# Fitting a nanobody to a charged helical face of a SPOR domain

The target is a SPOR domain-containing protein from Candidatus Schekmanbacteria. Its largely helical site mixes lysines and glutamates with nonpolar side chains, so a binder must cover greasy patches without stranding the charges beside them. All structures and binding effects here come from prediction, not from experiment.

Target sequence: MKNSYYTVKVAIFTISKFADSQYESLKKKGYDVYIETVGGFGRKKSYTVGVGEFKSKVEAEKIAETIRTMERLKAEVIDIRF

Starting nanobody: QVQLQESGGGLVQAGGSLRLSCAVSGIRRIPSDWYWYRQAPGKQRELVAIIFGNGMIVYADSAKGRFTISRDNTKNTVYLQMDNLKPEDTAVYYCNAVNSDDEYWGQGTQVTVSS

Modelled complex:
Amino acid sequence: MKNSYYTVKVAIFTISKFADSQYESLKKKGYDVYIETVGGFGRKKSYTVGVGEFKSKVEAEKIAETIRTMERLKAEVIDIRF
Amino acid sequence: QVQLQESGGGLVQAGGSLRLSCAVSGIRRIPSDWYWYRQAPGKQRELVAIIFGNGMIVYADSAKGRFTISRDNTKNTVYLQMDNLKPEDTAVYYCNAVNSDDEYWGQGTQVTVSS
């Protein structure tokens, strides 16, 4: 039973403070936002700001459209497998 | 089979008000997130207002301060109160809802604002 979900990737930052700022802005508006730290194995760390955990791609795409149009941010639905 | 039906559109003078309704029927599972879109002649359809299941409400800049989205869960109905209407609000208004992988659209209701 492979578990998977969809999430909406909003931004990638190399400076943690900028990711935190984006996170707080979206959180105050009610989005289910998170930060994921990537890298650090001999590579520069990056901080991905994402929104939500969806079983439905349709639901994820609606959230992405909302973020693009209402918040004027980039948004990409990605499939997460684990 | 789920169906969405908009009502409440019509002709109104600038500065006037209309209240749009979106009723759902044929429900197996009540959608939690509800959207209003509009499409003016010759333009792309645009998002106007959203009410999410957790109560979060989002408005497009063109709607802020003039439009109010609300819902009545006892009637499975979502409303868009439109105040201080302007000619540029003239459009067909669509109700939209999502339930898992299913997306539902109403057929639209015409709103015409005369100057």

Numbering runs sequentially along each chain, without an antibody numbering scheme. Each candidate is compared with the parent sequence, the best design so far.

## Y59→F and S100→N

Predicted affinity is essentially unchanged. In the parent, CDR2 residue Y59 grazes target M70, and CDR3 residue S100 makes a backbone hydrogen bond to target S56. Such a bond needs no particular side chain, but the candidate's placement is too uncertain to confirm that it survives. The parent stays.

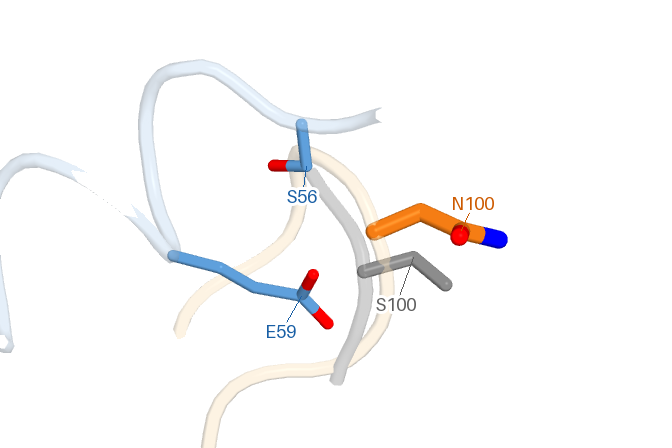
Binder S100→N near target S56 and E59, with the old side chain gray, the new one orange and target residues blue. Dashes in these pictures mark polar contacts in a single prediction; the discussion ignores those that don't recur across predictions.

## M56→D, S100→H and D101→T

These mutations are predicted to impair binding and are dropped. Binder M56 in CDR2 lies against target K29, G30 and Y31, while S100 and D101 in CDR3 hydrogen-bond to target S56. No reliable pose emerges, though a carboxylate plausibly replaces methionine's nonpolar packing poorly.

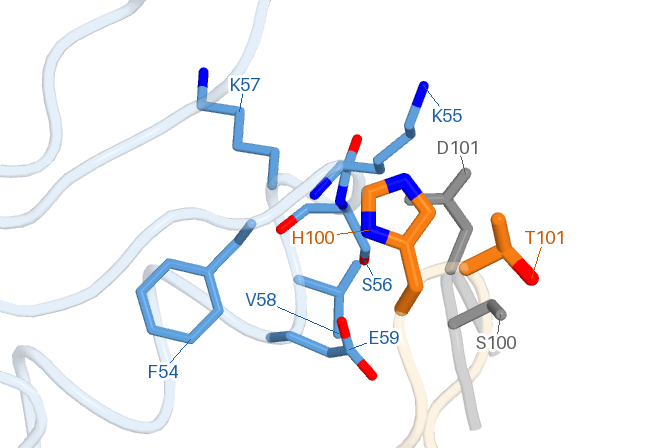
Binder S100→H and D101→T, overlaid on the parent's pose beside target residues F54 through E59.

## N96→Y, D101→T and E103→Q

Predicted affinity decreases, so the parent stands. Its CDR3 holds target K62 through a hydrogen bond from N96 and a salt bridge from E103, while D101 bonds to target S56. The new contacts are unresolved, but removing both negative charges may weaken attraction to this lysine-rich stretch.

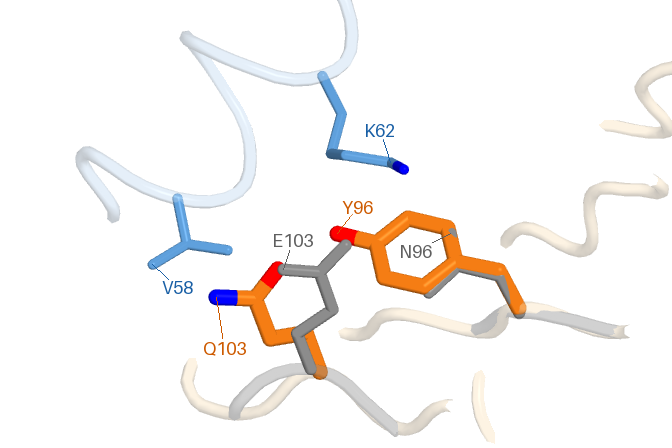
Binder E103→Q and N96→Y, overlaid on the parent's pose near target V58 and K62.

## Y35→F, Y59→R and N96→D

The trio lowers predicted affinity and is set aside. In the parent, CDR1 residue Y35 packs against target K62, N96 bonds to that lysine, and Y59 brushes target M70. Aspartate could in principle pair with lysine, but without a dependable pose the loss remains unexplained.

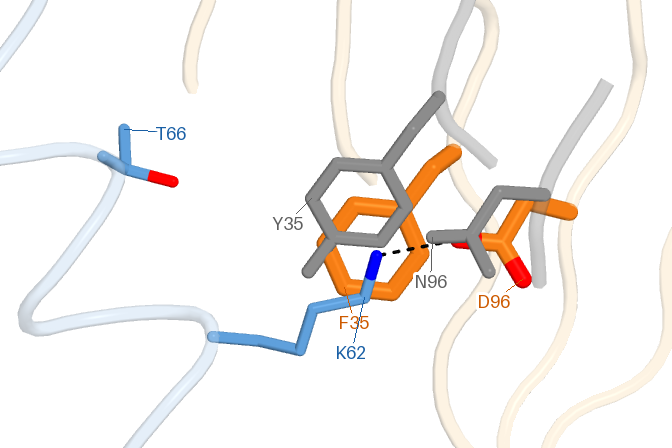
Binder Y35→F and N96→D near target K62 and T66.

## D33→G and S100→G

Predicted affinity increases sharply, and this candidate becomes the parent sequence. Binder G100 keeps the backbone hydrogen bond to target S56 and adds one to target E59. Binder S32 now packs against that glutamate, and D101 against the serine.

Glycine may let CDR3 settle closer. CDR1 position 33 has no steady contact before or after, but losing its charge could ease the approach to target E59, so neither mutation earns sole credit.

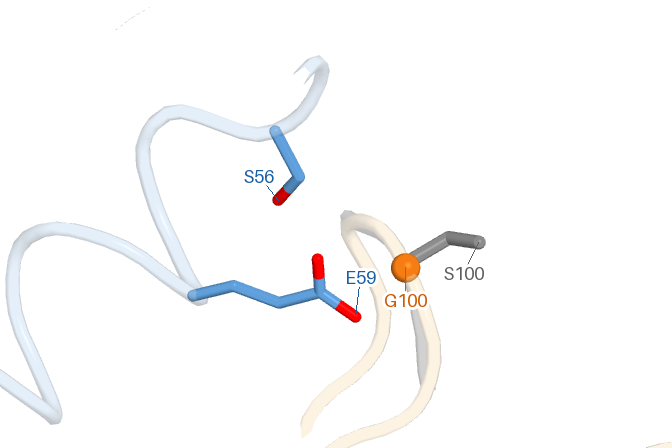
Binder S100→G beside target S56 and E59.

## S32→L and V98→D

This pair is predicted to impair binding severely and is discarded. Binder S32 rests against target E59, and V98 in CDR3 covers target E59 and K62. The new arrangement is uncertain, but aspartate would put negative charge beside a glutamate, and leucine may crowd it.

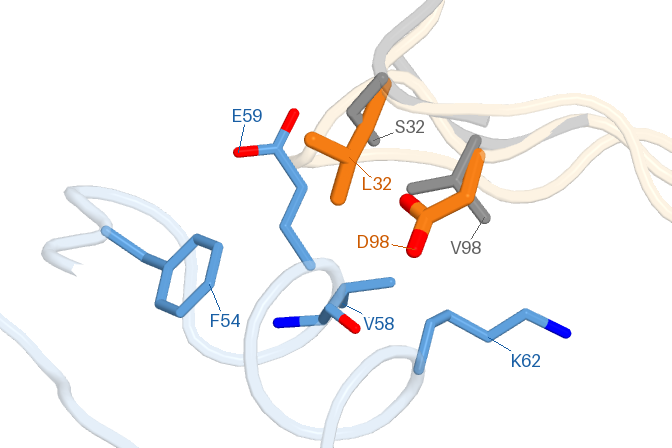
Binder S32→L and V98→D, overlaid on the parent's pose near target F54, V58, E59 and K62.

## M56→I and D101→E

A large decrease in predicted affinity leaves the parent in place. Binder M56 lies on target G30 and Y31, and D101 bonds to and packs against target S56. Although both mutations are conservative, branching or extra length may spoil the fit; no trustworthy pose is available to check.

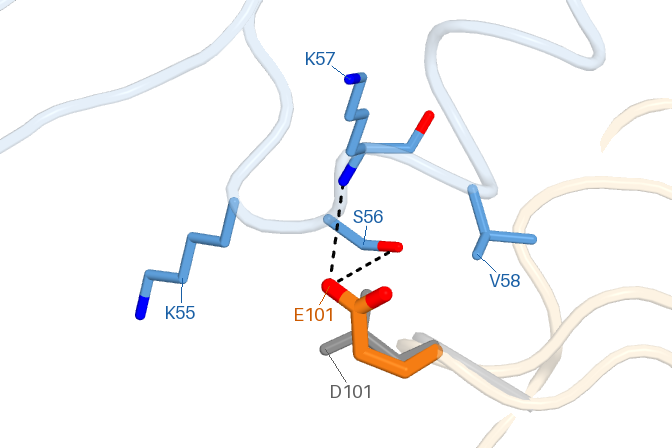
Binder D101→E beside target K55, S56, K57 and V58.

## Y35→Q and G100→L

Predicted affinity falls steeply, and neither mutation is kept. Glutamine removes the binder ring that packs against target K62. Leucine adds bulk where the binder backbone meets target S56 and E59. Either could be responsible, as the candidate cannot be placed with confidence.

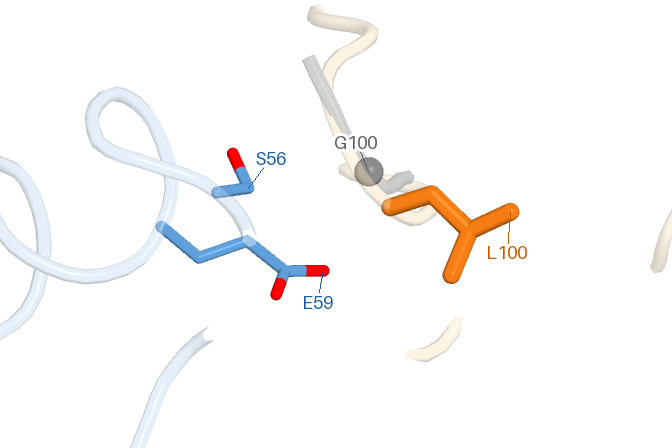
Binder G100→L, overlaid on the parent's pose beside target S56 and E59.

## S32→N and V58→F

Together these are predicted to impair binding, so the parent remains. In CDR2, F58 keeps valine's packing against target T66 and M70 and reaches target Y31, while framework L47 gains target E65 and T69. However, binder M56 loses target Y31, and binder N32 only skims target E59. The ring may take over a neighbor's contact more than it adds a useful one.

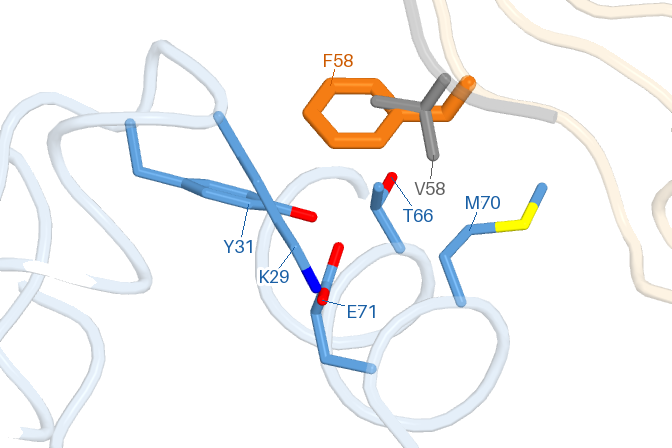
Binder V58→F among target K29, Y31, T66, M70 and E71.

## V98→Q and E103→D

Predicted affinity decreases greatly, and the parent is retained. Binder V98 packs against target E59 and K62, and E103 pairs with that lysine. The candidate's pose is unsettled, but polar glutamine may pack less well, and the shorter aspartate may fall short of the salt bridge.

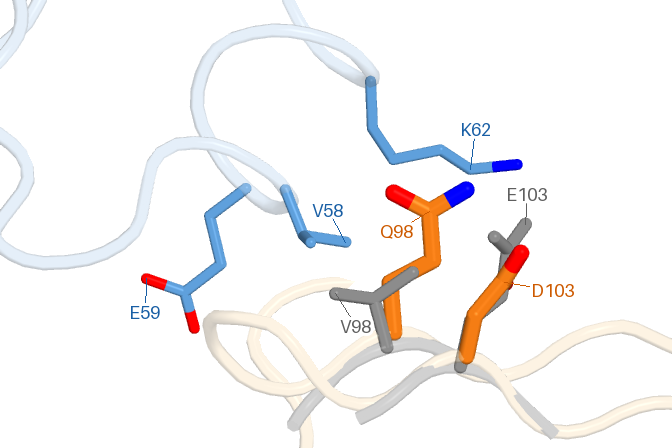
Binder V98→Q and E103→D, overlaid on the parent's pose near target V58, E59 and K62.

## F52→L and M56→F

Predicted affinity increases, and both CDR2 mutations carry forward. Binder F56 covers target G30 and Y31 as methionine did, while L52 has only a faint contact with target I63, where phenylalanine packed. Binder I50 also stops packing against target M70, and D101 against target S56. These thinner contacts do not explain the gain.

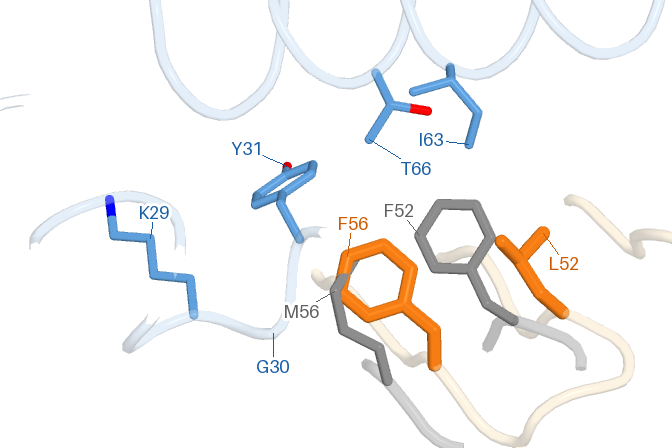
Binder M56→F and F52→L near target K29, G30, Y31, I63 and T66.

## L52→M, F56→Y and N96→L

This combination is predicted to impair binding badly and is dropped. In the parent, L52 grazes target I63, F56 covers target G30 and Y31, and N96 bonds to target K62. Leucine's side chain cannot accept that hydrogen bond, a plausible cost, though the new contacts are unknown.

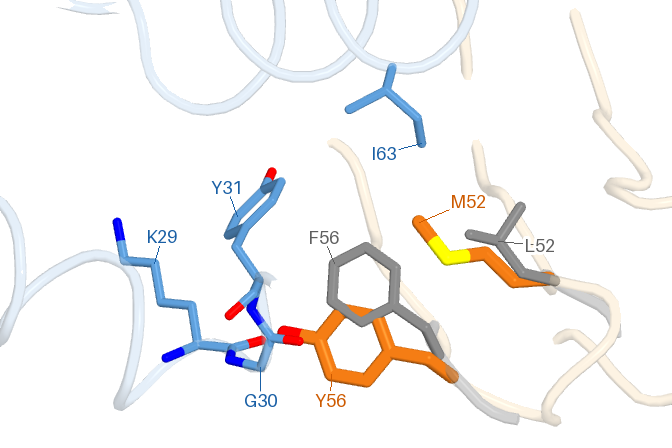
Binder F56→Y and L52→M, overlaid on the parent's pose near target K29, G30, Y31 and I63.

## N96→T and G100→T

Predicted affinity drops sharply, leaving the parent unchanged. No dependable pose emerges. Threonine at binder position 96 may be too short to reach target K62, while at position 100 its branching could disturb the backbone bonds to target S56 and E59.

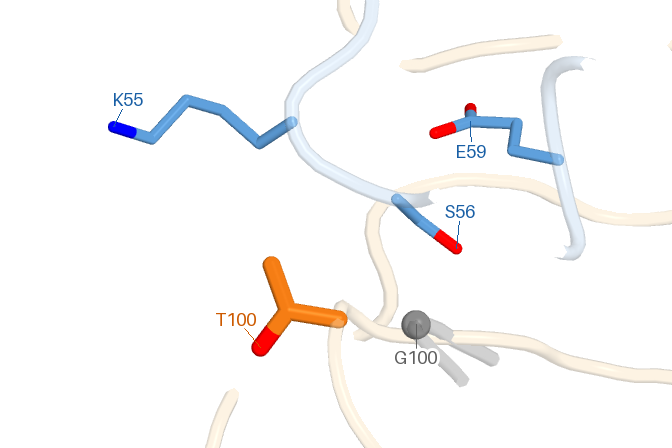
Binder G100→T beside target K55, S56 and E59.

## R29→V, F56→M and V58→R

These mutations are predicted to improve binding and define a new parent. Binder R58 gives up valine's packing on target T66, keeps target M70 and forms a salt bridge with target E71. It also packs against target K29, despite their like charges. The restored M56 still covers target G30 and Y31, and CDR1 position 29 has no steady contact either way. The salt bridge is a likely contributor, but its effect is not isolated.

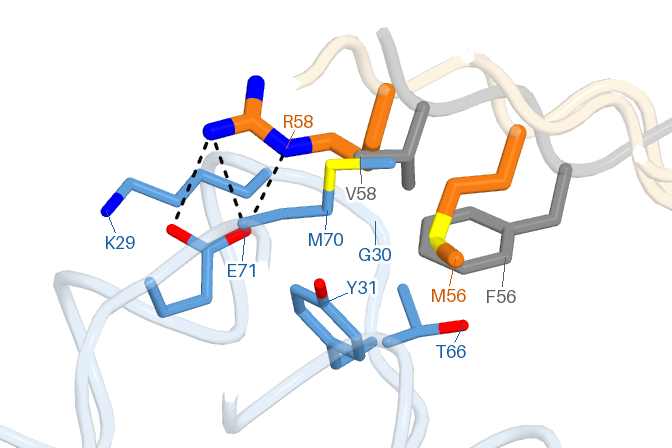
Binder V58→R and F56→M among target K29, G30, Y31, T66, M70 and E71.

## G100→A and E103→Q

Predicted affinity decreases, and the parent holds. Binder A100 preserves the backbone bonds to target S56 and E59, and L52 gains packing against target I63. Neutral Q103, however, trades the salt bridge with target K62 for packing against target V58, which probably accounts for the loss.

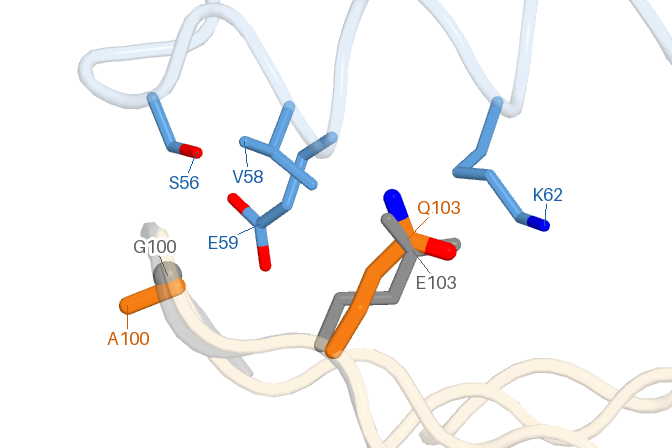
Binder G100→A and E103→Q near target S56, V58, E59 and K62.

## S32→Q, Y59→L and N96→G

The candidate is predicted to impair binding heavily and is not kept. Binder Q32 packs against target E59 where serine now makes a hydrogen bond, G96 loses the bond to target K62, and G100 loses its bond to target E59. Binder L59 skims target M70 as tyrosine did. Added packing, by L52 on target I63 and R58 on target Y31 and T66, apparently cannot offset these polar losses.

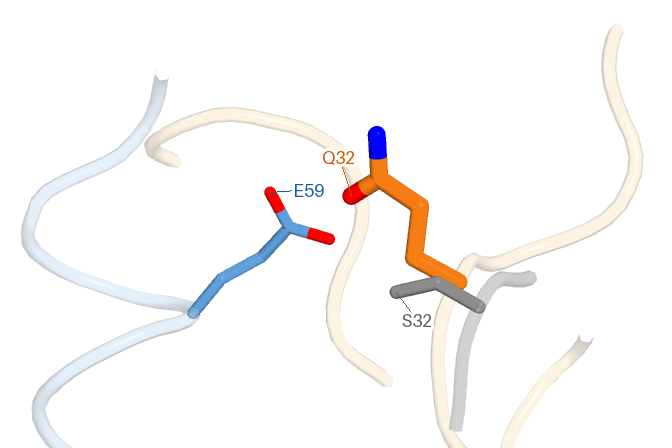
Binder S32→Q beside target E59.

## What this target wants from a binder

The best design carries R29→V, D33→G, F52→L, V58→R and S100→G. Its predicted affinity is far above the starting nanobody's, and its modelled interface is moderately confident.

Final nanobody: QVQLQESGGGLVQAGGSLRLSCAVSGIRVIPSGWYWYRQAPGKQRELVAIILGNGMIRYADSAKGRFTISRDNTKNTVYLQMDNLKPEDTAVYYCNAVNGDDEYWGQGTQVTVSS

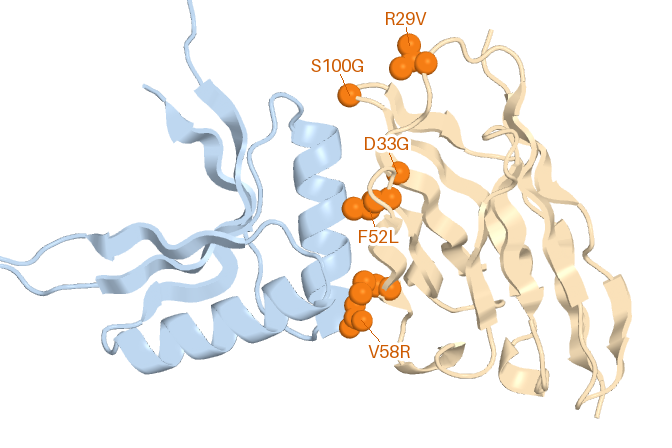
The final complex, with the target pale blue, the binder pale orange and side chains that differ from the start as orange spheres.

The predictions favor surrounding target K62 with packing from binder Y35 and V98, hydrogen bonds from Y37 and N96, and a salt bridge from E103. At target S56 and E59, they favor small side chains at binder positions 32 and 100, with aspartate at 101. Elsewhere, binder L47 and I50 supply nonpolar packing around target T66, methionine or phenylalanine at 56 covers target G30 and Y31, and binder R58 and D61 pair with target E71 and R72.

Because mutations come in groups, these preferences are inferences. The predictions argue against replacing binder N96, neutralizing or shortening E103, making V98 polar, or putting bulky side chains at positions 32 and 100.